A nanobody against Halobacillus PqqD, one design at a time

The target is coenzyme PQQ synthesis protein D (PqqD) from Halobacillus, and the binder is a 124-residue nanobody. Every structure here is predicted, and every verdict on binding is computed from those structures rather than measured.

Target sequence: MNLYKRKEFHEVMQVDNEWIILNLEDYTATTVNEVGNFCWNELATSHSSEEIVSKVKQQYDIDEDQIEKDIALFLANLHQCGLVENVG

Starting design: EVQLVESGGGLVRAGGSLRLSCAASLRDFNFGDVAFGWFRQDPGKEREFVAAILTIFNMKSYPDSVKGRFTISKDNARNAVYLQMNNLKPEDTAVYYCAVDLSGGPRSDEYDYWGQGTQVTVSS

Co-folded model of the target and the binder:
Amino acid sequence: MNLYKRKEFHEVMQVDNEWIILNLEDYTATTVNEVGNFCWNELATSHSSEEIVSKVKQQYDIDEDQIEKDIALFLANLHQCGLVENVG
Amino acid sequence: EVQLVESGGGLVRAGGSLRLSCAASLRDFNFGDVAFGWFRQDPGKEREFVAAILTIFNMKSYPDSVKGRFTISKDNARNAVYLQMNNLKPEDTAVYYCAVDLSGGPRSDEYDYWGQGTQVTVSS
């Protein structure tokens, strides 16, 4: 089971309907939408992909089977971008 | 089977704009479920990350060297990925490659499939 947690050195700003996460180690900028920002905030503490899925379904009343795959891909890509660490 | 074909490269003066296109053929994969990236490389140098897009939650990433000037986008209806390049500089001269990451593998610098590249030349 993989647990993910956001790294400490970042800044977040909102511009219109987008959230910009600046990686302060390499200054890569990553934009996400509201749901992506919700996931980012929940990752202040470590969580599995399944836990993030549960939180998103509860918050946004999402009942799509695809959401599990979507969250797994999102977390993997946050890790790929150097924004989260795998702590599990 | 995956095939990626880049187009839209060319010669442009500094300060100008170009739009690169990447036509994707993904027979066993959903175009919306994969991450795409643009990379560039000068001969004899290491490949440089330029942009990444994942449709999931509208995620887009750019390094400092191009942010504010380059924009990546997708058109799911056309199975195409684009790179809009504005305010081009001579140092943007390179061969630009489109790439796809089918699984979100653990190494972010190793995409699964690559196109053949399109030359961009920016004259001063």

Numbering runs sequentially along each chain, not by an antibody scheme. The starting design sits mainly on its CDR2 loop. Binder F57, K60 and framework Y62 make backbone hydrogen bonds to target N33, T31 and A29, along a strand and the loop after it. Binder F57 also packs against the target's helical V35, G36, I71 and F74, while binder M59 lies among target T30, V32, F74, N77, L78 and C81. Each design is compared with the reference, the best design so far, which is initially this one.

Design 1. Compared with the reference, the binder carrying D33→T + F57→Y + G104→F shows a large loss of predicted affinity. Binder D33 sat near the like-charged target D70, F57 packed between helices, and G104 grazed target A76. The variant has no reliable pose, and the effects of the three changes cannot be separated. None is kept.

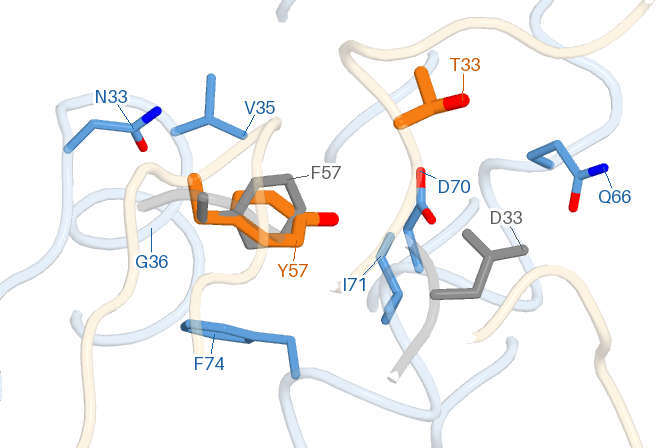
F57→Y and D33→T near target N33, V35, D70, I71 and F74, with old side chains gray, new ones orange and target residues blue. The close-ups each come from a single predicted structure, whose polar contacts are dashed; only those that persist from model to model count as bonds in the text.

Design 2. The F57→T change badly hurts predicted binding. The phenyl ring covered target V35, G36, I71 and F74, and with threonine the binder cannot be placed with confidence. A short, partly polar side chain probably leaves this nonpolar patch unfilled.

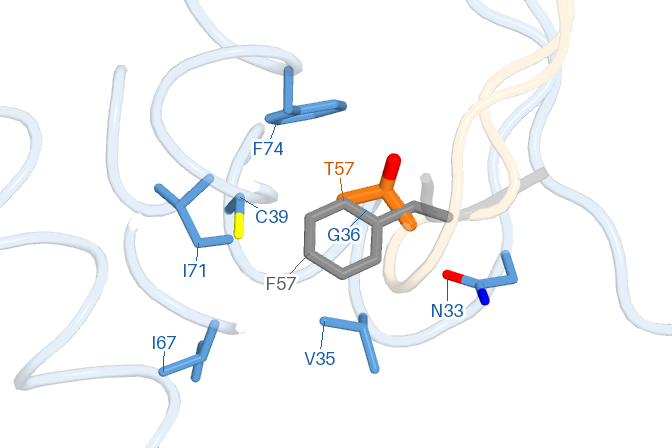
F57→T beside target V35, G36, I71 and F74.

Design 3. The predicted affinity of the F36→V + L54→I + G105→L variant increases. Binder position 36 has no consistent target contact either way, and I54 rests on target N77 as the leucine did. The new contact comes from CDR3, where L105 packs on target L73, which glycine did not reach. That added nonpolar contact may explain the gain, although no change is tested alone. All three enter the reference.

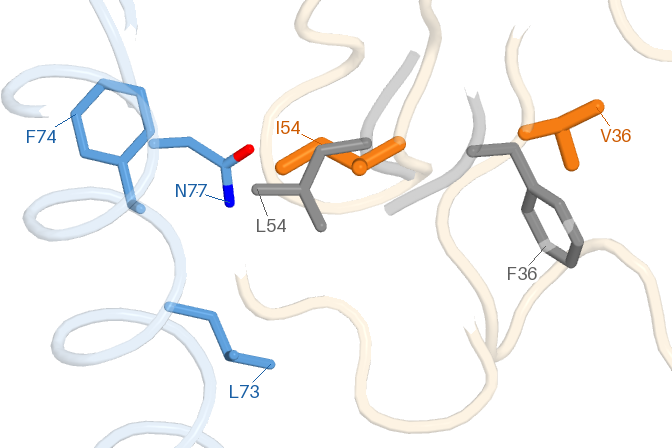
L54→I and F36→V, with target L73, F74 and N77.

Design 4. K60→T on the binder sends predicted binding far below the reference. Threonine keeps the backbone hydrogen bond to target T31 but loses the lysine's salt bridge to target E18. Elsewhere, binder K67, G104 and L105 lose contacts with target Y27, N77 and L73, while binder S61, D64 and Y111 gain others. The charge pair seems to help hold the binder in position, so lysine stays.

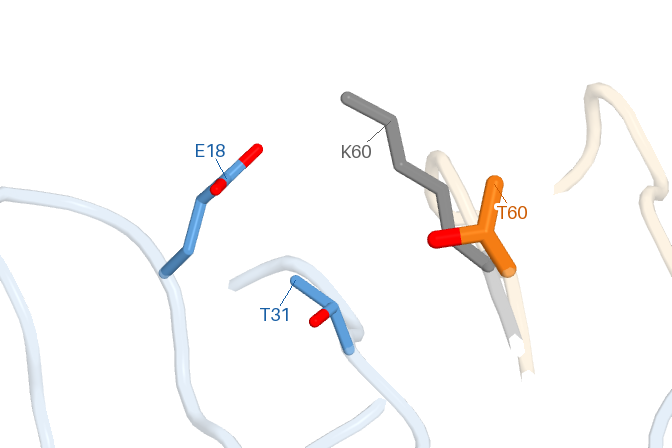
K60→T with target E18 and T31.

Design 5. The binder bearing N58→H is predicted to stick to the target about as well as the reference. Asparagine only brushed target T31, V32 and N33, whereas histidine packs on N33. The closer contact brings no evident benefit, and the change is not carried forward.

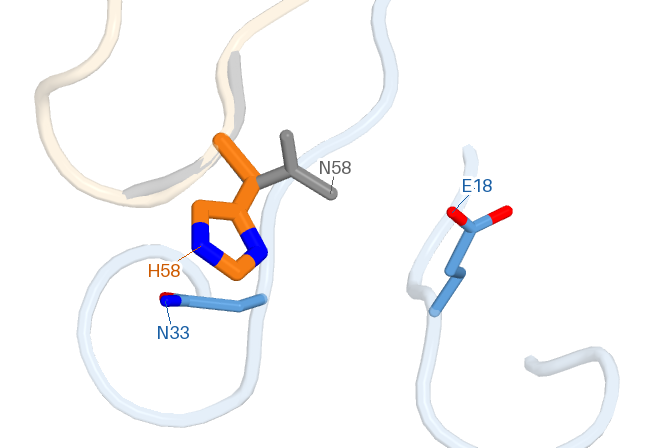
N58→H next to target E18 and N33.

Design 6. Against the reference, the binder carrying S61→K gains predicted affinity. Serine hydrogen-bonded to target T30. Lysine instead hydrogen-bonds to target N77 and Q80 and packs on N77 and C81, so its length appears to bring the helix within reach. Nearby, binder I56 picks up target F74, binder L105 moves from target L73 to N77, and binder I54 leaves N77. K61 joins the reference.

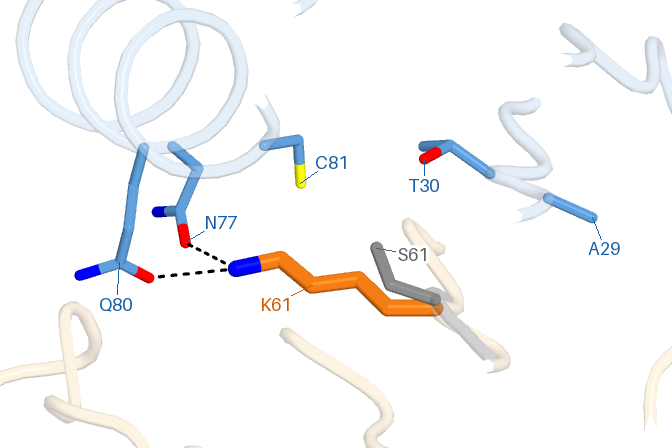
S61→K among target T30, N77, Q80 and C81.

Design 7. The N58→Y change is predicted to hurt binding severely. Asparagine lay lightly against target E18, T31, V32 and N33, and the tyrosine variant yields no trustworthy complex. Since histidine was tolerated on the previous reference, the larger ring may be more than this spot can accommodate.

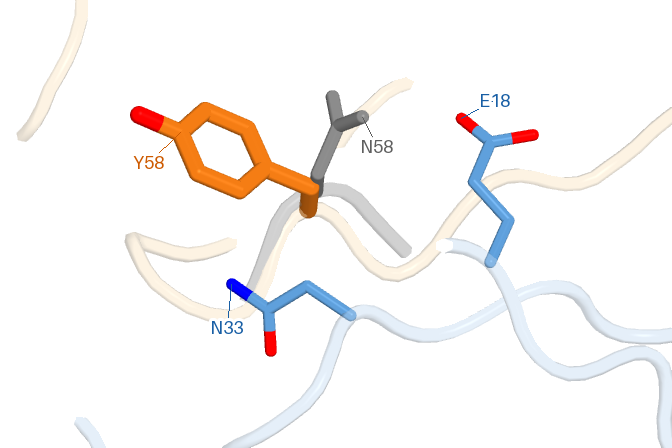
N58→Y with target E18 and N33.

Design 8. The N58→F variant's computed affinity falls sharply. Once again the asparagine's glancing contacts give way to an uncertain pose. Phenylalanine lacks tyrosine's hydroxyl, so the trouble is more likely the bulky, nonpolar ring they share, placed beside the polar target E18 and N33.

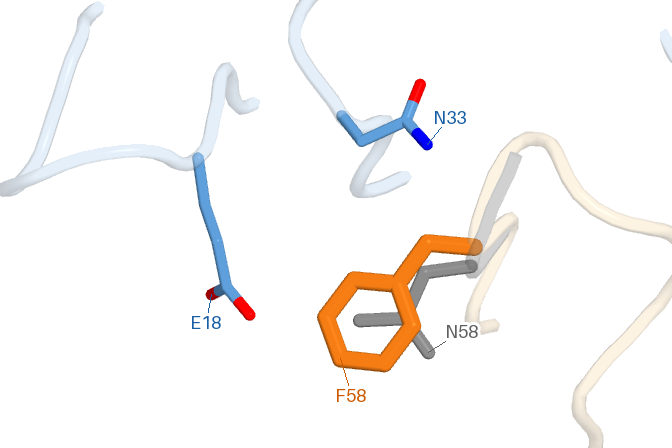
N58→F beside target E18 and N33.

Design 9. With M59→W on the binder, predicted binding drops far below the reference. Methionine fitted between the strand's T30 and V32 and the helix's F74, N77 and L78 on the target. No convincing pose emerges with tryptophan. A flexible chain can follow such a groove, while a rigid double ring probably cannot.

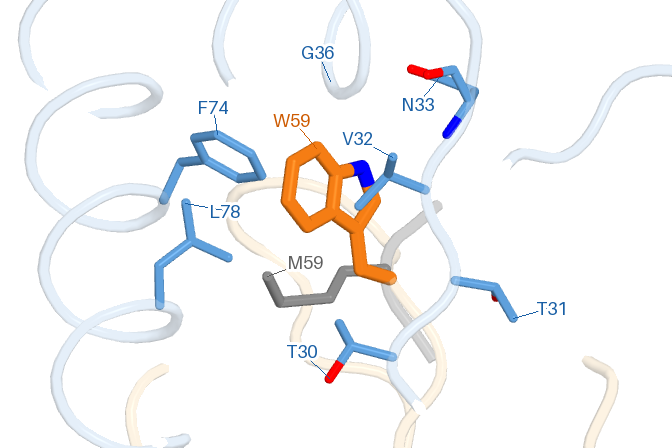
M59→W, laid onto the earlier design's pose, among target T30, V32, F74 and L78.

Design 10. The binder bearing N58→H + M59→Q + K60→Q is expected to stick far worse than the reference, and its position is unresolved. Histidine alone was neutral earlier, which casts suspicion on the other two changes. Q59 puts a polar amide where methionine met target V32, F74 and L78, and Q60 cannot form the salt bridge to target E18. Either or both could be responsible.

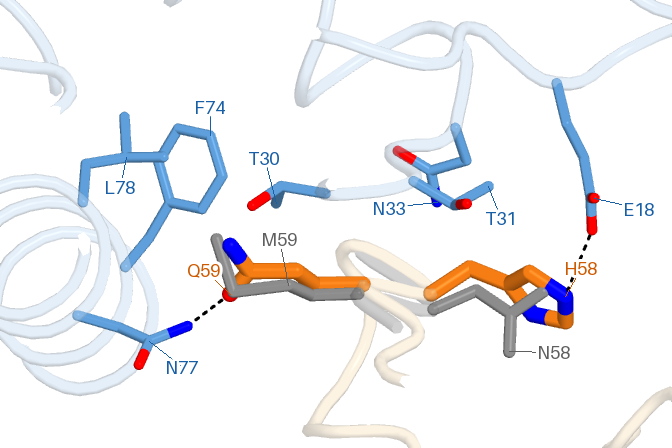
M59→Q and N58→H with target E18, N33, F74 and L78.

Design 11. Relative to the reference, the binder carrying F57→L suffers a large loss of predicted affinity. Phenylalanine packed on target V35, G36, I71 and F74 while its backbone bonded to target N33. Leucine is also hydrophobic, yet gives no dependable pose, suggesting that this site needs size and shape as well.

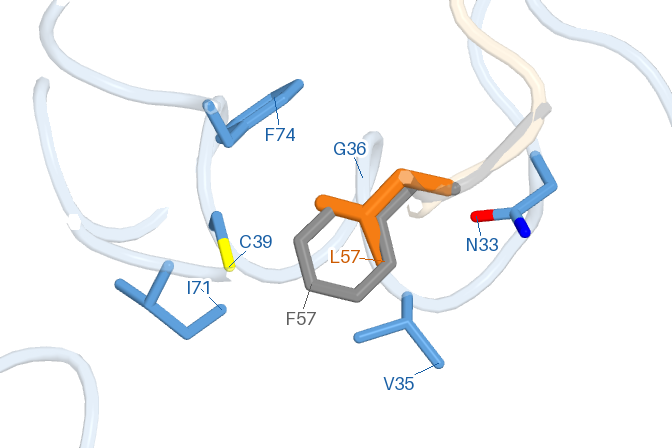
F57→L near target N33, V35, G36, I71 and F74.

Design 12. The F57→I change greatly weakens predicted binding, leaving the placement in doubt. Target G36 has no side chain, which plausibly makes room for a flat ring against the helix. Isoleucine, shorter and branched near the backbone, would be a poor substitute.

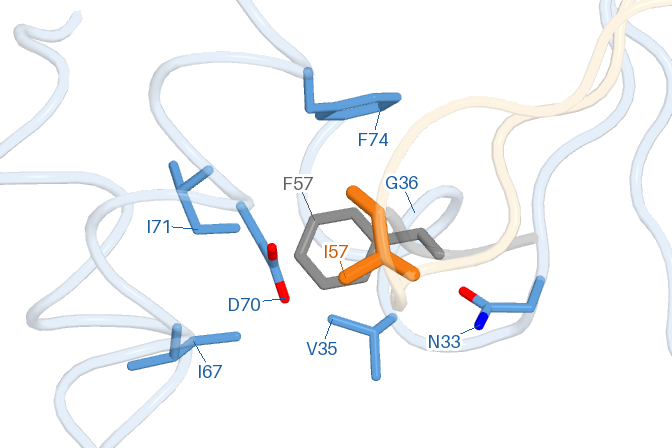
F57→I with target V35, G36, I71 and F74.

Design 13. The modelled affinity of the N58→Q + G104→E + L105→V variant decreases steeply. Binder N58 touched the target only lightly, but G104 made a backbone hydrogen bond to target N77, and L105 packed on target A76, N77 and Q80. Glutamate could restrict the loop and valine could shorten its reach, but without a credible pose or separate tests, the cause remains open.

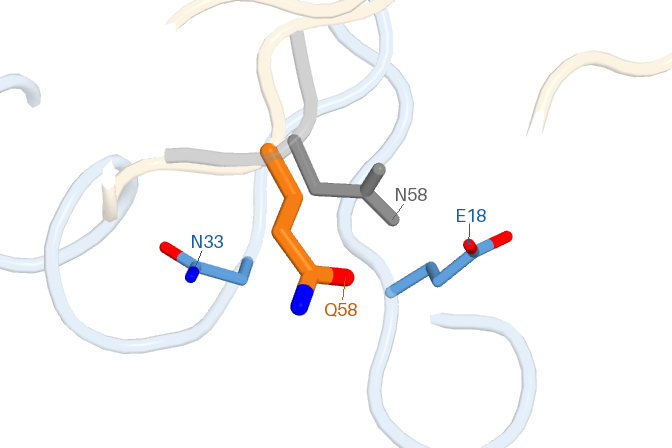
N58→Q beside target E18 and N33.

Design 14. K61→L on the binder brings predicted binding down from the reference. Leucine keeps the contact with target C81 and adds T30, but loses the packing on N77 and the hydrogen bonds to N77 and Q80. Lysine's reach and polar tip seem to suit this partly polar surface better, and it stays.

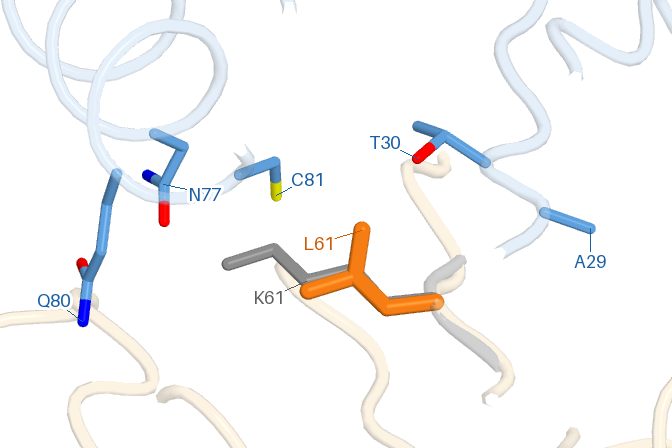
K61→L among target T30, N77, Q80 and C81.

Design 15. The binder bearing F57→V is predicted to stick far worse than the reference, with no well-defined complex. Valine is smaller still than leucine or isoleucine, and presumably cannot span target V35, G36, I71 and F74 as the ring does.

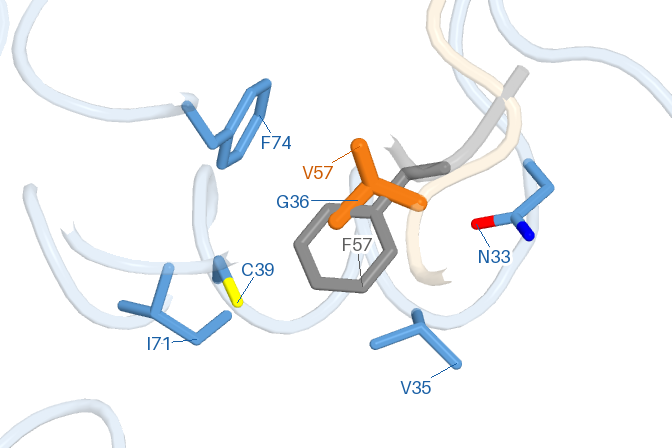
F57→V near target V35, G36, I71 and F74.

Design 16. Compared with the reference, the binder carrying F57→P loses much of its predicted affinity and cannot be docked reliably. As with the other smaller replacements, the missing aromatic ring is a likely cause. Proline also lacks a backbone NH and constrains the loop, which may disturb hydrogen bonding to target N33.

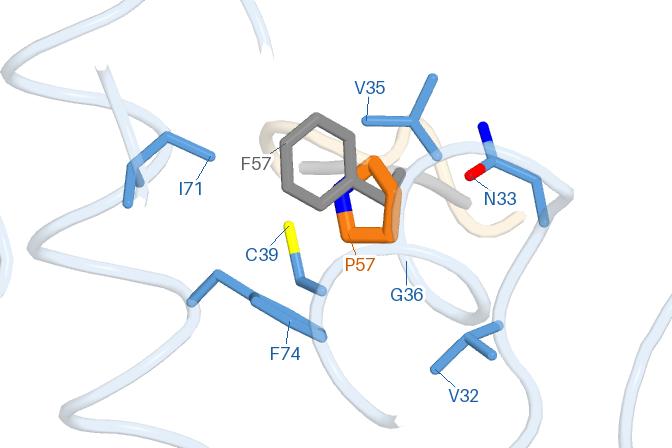
F57→P with target N33, V35, G36 and F74.

Design 17. The P106→I change helps predicted binding greatly. Proline made a backbone hydrogen bond to target Q80. Isoleucine makes one to target N77 instead and packs on C81, so a freer backbone and a larger nonpolar side chain probably seat CDR3 better on the helix. Binder I54 regains target N77, and binder K61 now packs on target T28, giving up its hydrogen bonds to N77 and Q80. Those bonds appear dispensable in this arrangement. The change is kept.

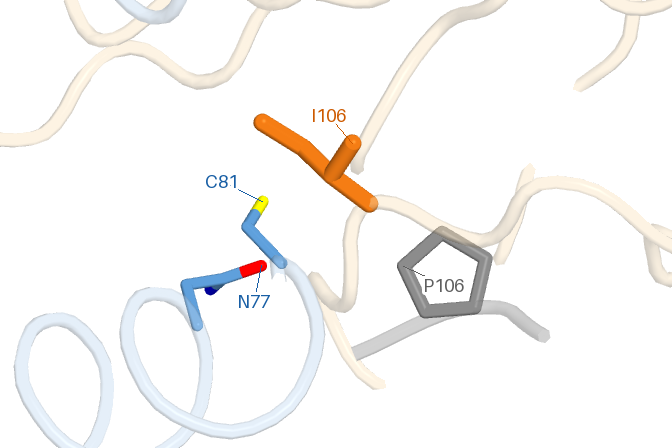
P106→I with target N77 and C81, the earlier binder laid onto the new pose.

Design 17 is the best overall. It carries F36→V + L54→I + S61→K + G105→L + P106→I, has a confidently modelled interface, and is predicted to bind far better than the starting design.

Final sequence: EVQLVESGGGLVRAGGSLRLSCAASLRDFNFGDVAVGWFRQDPGKEREFVAAIITIFNMKKYPDSVKGRFTISKDNARNAVYLQMNNLKPEDTAVYYCAVDLSGLIRSDEYDYWGQGTQVTVSS

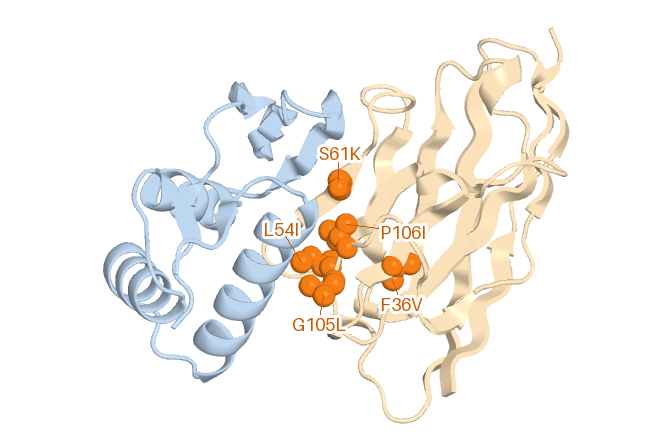
The whole final complex, with the target pale blue, the binder pale orange and side chains that differ from the start as orange spheres.

Against this target, the predictions favor a binder that pairs its backbone with target A29, T31 and N33 while filling the nonpolar surface alongside. They favor phenylalanine at binder 57 over target G36 and F74, flexible methionine at 59 between strand and helix, and lysine at 60 facing target E18. At 61, lysine does better than serine or leucine. In CDR3, the preferred arrangement has G104 and I106 hydrogen-bonding through their backbones to target N77, with hydrophobic L105 and I106 on target A76 and C81.

The predictions argue against smaller or nonaromatic residues at binder 57, phenylalanine or tyrosine at 58, tryptophan at 59, and removing the positive charge at 60. The gains come from changes around this CDR2 core that leave it intact.